Mutational analysis of a minibinder against the endoglucanase F dockerin domain

The target was the dockerin domain of endoglucanase F from Acetivibrio thermocellus.

Target sequence: PGIMLGDVNFDGRINSTDYSRLKRYVIKSLEFTDPEEHQKFIAAADVDGNGRINSTDLYVLNRYILKLIEKFPA

Starting minibinder sequence: SGMLESLVDDIFSELDEYADEIIKAHGASEEQTREVKDAIKKGRDALVPKARVVDENSPDDEKVVKAFLKDLDDALEKVKDLIEKIKS

The two are predicted to dock like this:
Amino acid sequence: PGIMLGDVNFDGRINSTDYSRLKRYVIKSLEFTDPEEHQKFIAAADVDGNGRINSTDLYVLNRYILKLIEKFPA
Amino acid sequence: SGMLESLVDDIFSELDEYADEIIKAHGASEEQTREVKDAIKKGRDALVPKARVVDENSPDDEKVVKAFLKDLDDALEKVKDLIEKIKS
């Protein structure tokens, strides 16, 4: 079992709480001190698969939550 | 309003709230406060109309959307840098 893309609070669901958490990361109001926790977050947050966590991931995640796409581009 | 416009409004609103909290917590100077608030306003004023144009004319054009999102990230980096200076 791997990390579920988009599930950045690790509750097994992908919804607005994940979007909110990702948004806090992108604006840098959410920061990680534990490198393992940070890498786990990045693995789940990188929904477009390019290794960078930015507004593109927020855009893609939001489209997924709104059912405009059924799969992450990963 | 379209998806990119909503994204811009949402991100900048949260960023503005966060900036306010950091300003208060760290006792930012009047100049530091002005700099960060001006950067937020400038980014928002530039990006909302651009988001609206893309949403209206090219919402499914991957290349156009990607270029817009890069502009958004560049504006966010400017604000984040100013916030970090207040925290340091």

All structures and binding outcomes described here were predicted computationally, and none was measured.

The first variant combined L7F, L47N and V53D. Binder L7, in helix 1, lay against target Y59, while the other two residues, in helix 2, had no stable target contact. Predicted affinity was essentially unchanged, and the starting design remained the incumbent. The larger F7 reached target Y19 and L58 as well as Y59, but losses elsewhere, including binder L15 against target I27, may have offset this.

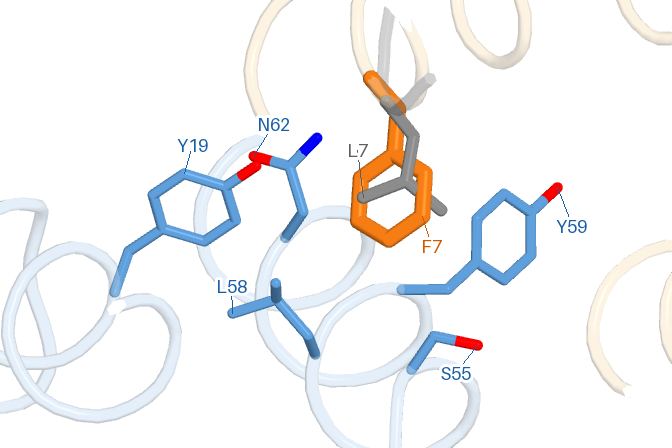
L7F near target Y19, L58 and Y59, with the old side chain in gray, the new one in orange and target residues in blue. Here and below, any dashes link polar atoms that lie close in one sampled model; only those that persist from model to model count as bonds in the text.

E14R, Y18Q and D73T came next. Binder E14 formed a salt bridge with target K23 and touched I27, binder Y18 lay along target K28 and S29, and binder D73 hydrogen-bonded to target S55. Predicted affinity decreased sharply. The binder could not be placed reliably, so new contacts could not be assigned, although repulsion between arginine and target K23 was a plausible contributor.

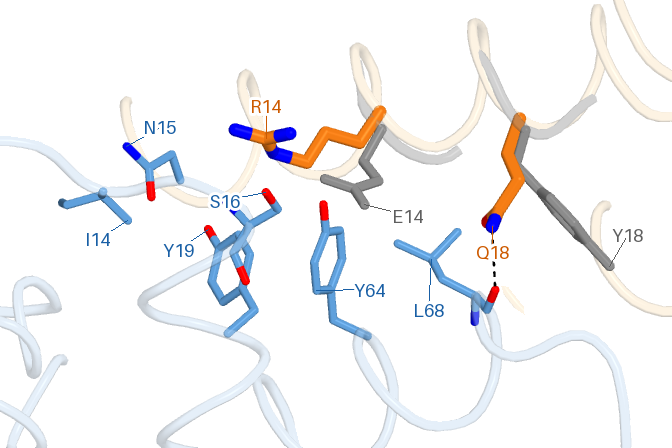
E14R and Y18Q, with the old binder overlaid on the new pose and target N15, Y19 and Y64 among the residues drawn.

In helix 3, L69Y, L72H and K87Y were made together. Binder L69 packed against target T56 and Y59, binder L72 touched target S55, and binder K87 paired with target E31. The result was a large predicted loss, with no dependable binding geometry. The rings may have fitted poorly where leucines had met the target helix, and tyrosine could not preserve the salt bridge.

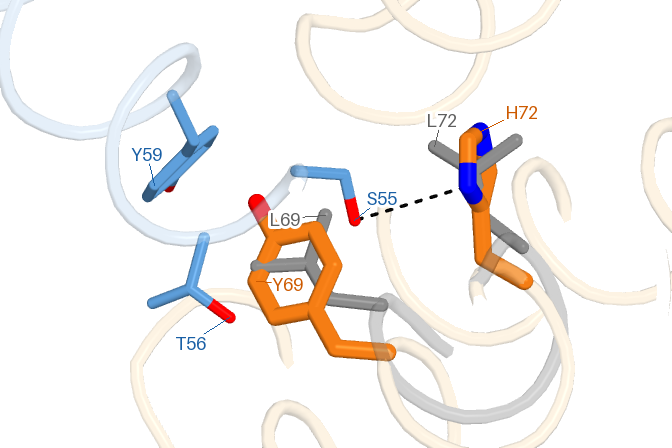
L69Y and L72H beside target S55, T56 and Y59.

Another variant carried L4H, D73N and V79A. Binder L4 touched target Y59, binder D73 hydrogen-bonded to the backbone and side chain of target S55, and binder V79 had no regular target partner. This was a much poorer predicted binder. H4 still touched Y59 and N73 kept the hydrogen bonds, but binder D10 lost its hydrogen bond to target Y19 and its salt bridge with K23, suggesting a shift in how helix 1 sat.

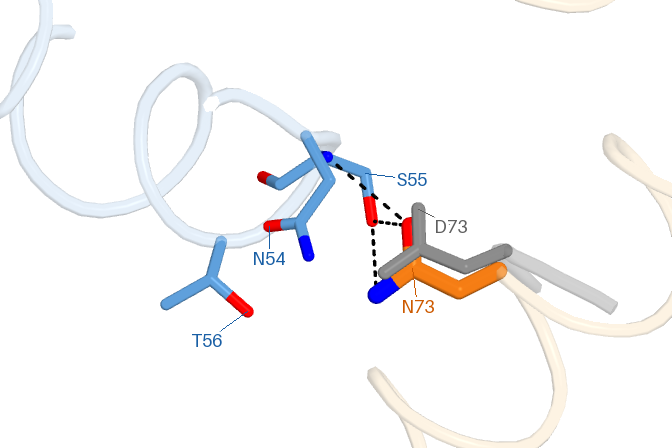
D73N beside target N54, S55 and T56.

D73N was then made alone, replacing the aspartate that contacted target N54 and S55. Predicted affinity decreased. N73 still bonded to S55, but hydrogen bonds from binder Y18 to the target K28 backbone and from the binder L69 backbone to target S55 disappeared. Because S55 lies near the start of a helix, where negative charge is often favorable, a neutral amide may have been a weaker anchor in this background.

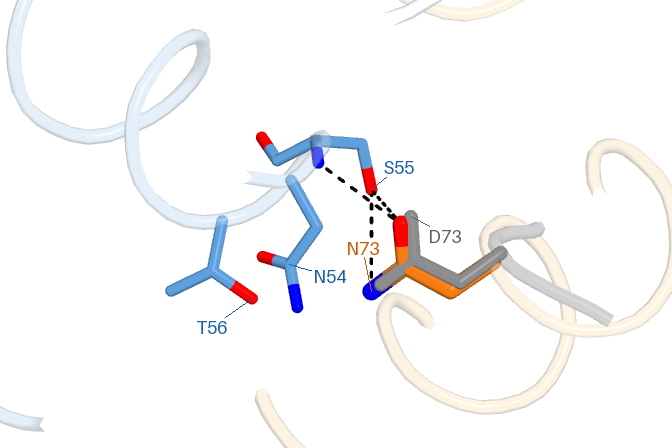
The single mutation D73N, with target N54, S55 and T56.

The next variant comprised M3L, L7M and A25K. Binder M3 rested on target Y59, R63 and L68, binder L7 touched target Y59, and binder A25 made no lasting contact. There was no appreciable predicted change. L3 no longer reached target L68, whereas M7 added target L58, and binder D10 and Y18 lost their hydrogen bonds. The gains and losses may have roughly cancelled.

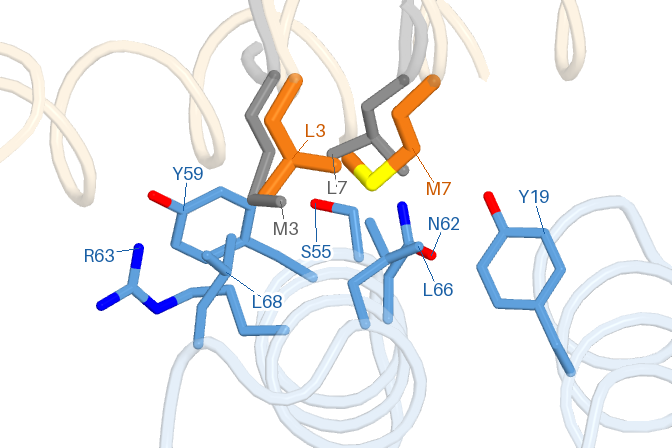
M3L and L7M near target Y59, R63 and L68.

L7F was next combined with P49A and D71S. Of the original binder residues, only L7 consistently touched the target, at Y59. Predicted affinity increased, and this variant became the incumbent. F7 again spanned target Y19, L58 and Y59, a hydrophobic patch suited to an aromatic ring. Since L7F had brought no net predicted gain with different companions, it could not be credited alone, and the contacts did not reveal what P49A or D71S contributed.

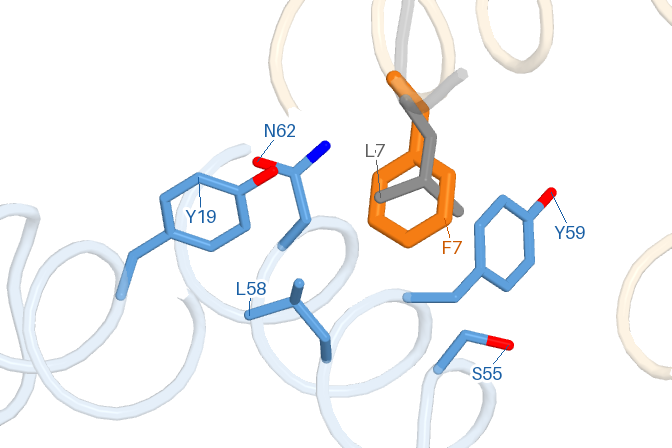
L7F among target Y19, S55, L58, Y59 and N62.

On this background, D73N, V79A and K80T were introduced. Binder D73 bonded to target S55, binder V79 lacked stable target contacts, and binder K80 hydrogen-bonded to the target V26 backbone while touching I27 and K28. The variant was a better predicted binder and replaced the incumbent. N73 retained the S55 bonds, T80 kept the packing without the V26 bond, and binder L15 regained target I27. A compact threonine may have let the helices settle around I27. K80T was never isolated, however, and the earlier predicted losses with D73N and V79A pointed to a dependence on context.

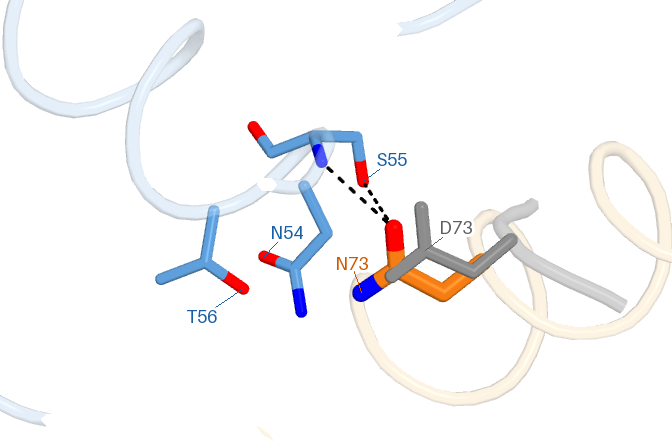
D73N shown against target N54, S55 and T56.

The single mutation L4H replaced a leucine lying against target Y59. A slight predicted gain followed, and the mutation was carried forward. H4 preserved the packing and added a hydrogen bond to Y59, while binder M3 exchanged contact with target L68 for Y59. Histidine probably suited this position because it could engage both the ring and the hydroxyl of the tyrosine, although that bond had not formed in the earlier variant containing L4H.

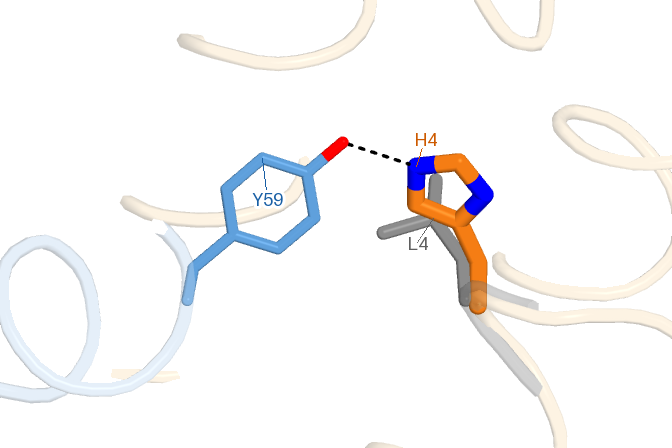
L4H next to target Y59.

K87N altered the binder lysine that formed a salt bridge with target E31. Predicted affinity stayed about level, and the incumbent was retained. N87 only grazed E31, but binder E84 was no longer close to that like charge, and binder D60 gained a salt bridge with target R63. These changes may have compensated for the lost pair.

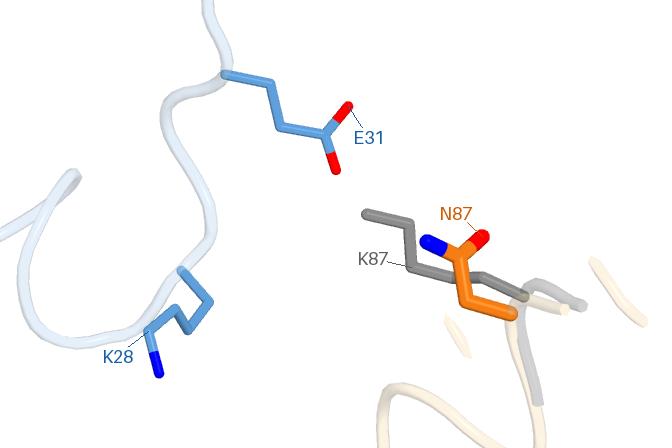
K87N near target K28 and E31.

V65M lengthened a helix 3 side chain that touched target Y59. The variant was neither a better nor a poorer predicted binder and was not adopted. M65 contacted the same tyrosine, suggesting that either hydrophobic side chain could serve there.

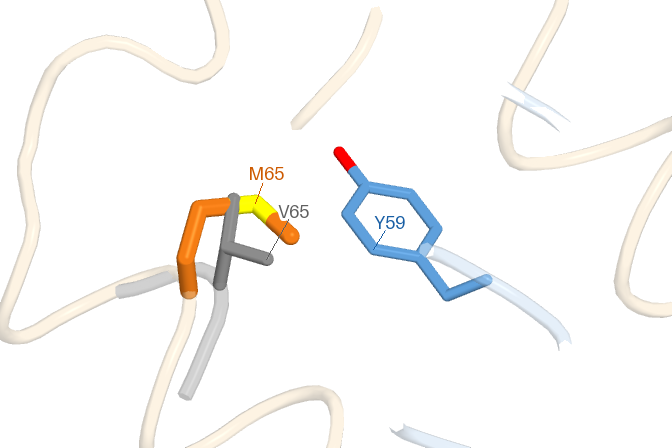
V65M next to target Y59.

I11A, E14W and K87Y were then applied together. Binder I11 packed against target L58, binder E14 paired with target K23 and touched I27, and binder K87 paired with target E31. Predicted affinity decreased greatly. A11 lost contact with the target, W14 lay across target K23, R24 and I27 without a salt bridge, and Y87 bonded to the target K28 backbone. Binder D10 and Y18 also lost their hydrogen bonds. The new aromatic contacts apparently could not replace the lost packing and charge pairing.

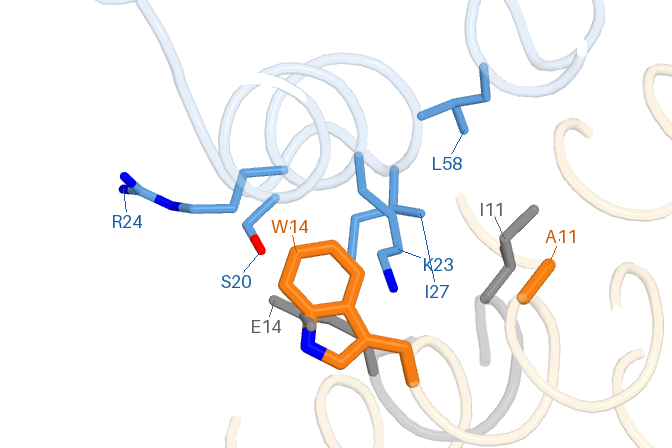
E14W and I11A near target K23, R24, I27 and L58.

F7I, L15F and Y18V all fell in helix 1. Binder F7 covered target Y19, L58 and Y59, binder L15 touched target I27, and binder Y18 lay along target K28 and S29, bonding to the K28 backbone. A large predicted loss resulted. I7 touched only target Y59 and N62, F15 stayed on I27, and V18 met I27 and S29 but lacked the hydrogen bond. The shorter, branched residues at positions 7 and 18 probably could not cover the same surface, though their effects were not separated.

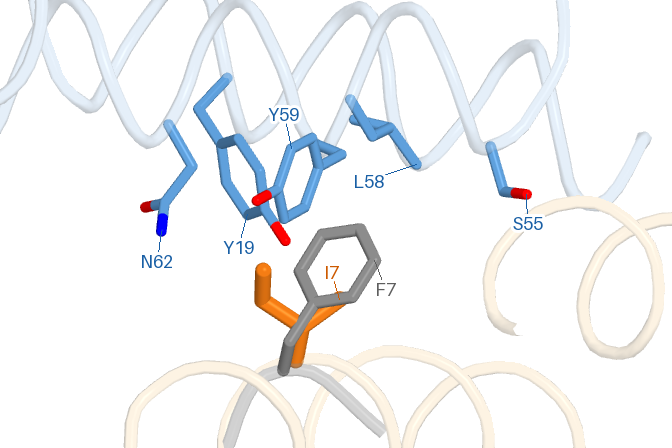
F7I among target Y19, L58, Y59 and N62.

A further variant carried F7D, E14D and T80D. Binder F7 sat on target Y19, L58 and Y59, binder E14 engaged target K23 and I27, and binder T80 touched target I27 and K28. It was a far poorer predicted binder, and no trustworthy placement emerged. Putting carboxylates against hydrophobic surface was probably costly, and the shorter acid at position 14 may have reached K23 less easily.

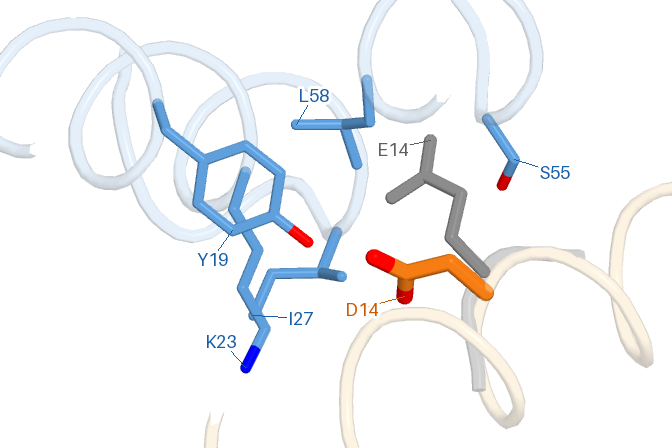
E14D, with the old binder overlaid on the new pose and target Y19, K23 and I27 among the residues drawn.

The best design overall carried L4H, L7F, P49A, D71S, D73N, V79A and K80T. It was a far better predicted binder than the starting design, and its interface was modelled with confidence.

Final sequence: SGMHESFVDDIFSELDEYADEIIKAHGASEEQTREVKDAIKKGRDALVAKARVVDENSPDDEKVVKAFLKSLNDALEKATDLIEKIKS

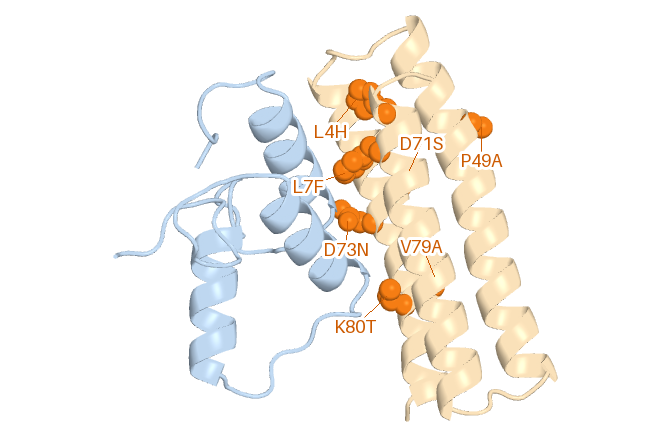
The whole final complex, with the target in pale blue, the binder in pale orange and side chains that differ from the start as orange spheres.

The predictions favored a binder whose helices 1 and 3 covered the target's Y19, L58 and Y59 patch. Phenylalanine at binder position 7 and hydrophobic side chains at 3, 11, 65 and 69 provided that cover, with a slight benefit from a hydrogen-bonding histidine at 4. Acidic binder residues D10 and E14 complemented target K23, binder L15 and T80 met target I27, and binder Y18 engaged the adjoining target loop. Target S55 was touched by binder L72 and hydrogen-bonded by position 73, where aspartate was preferred initially and asparagine was favored only in a later combination with V79A and K80T.

Methionine at 65 and asparagine at 87 were tolerated. The predictions disfavored combinations that replaced binder E14 or Y18, shortened I11, put rings at 69 and 72, or placed acids at 7 and 80. These mutations were made in groups, so the cost of each alone remained uncertain.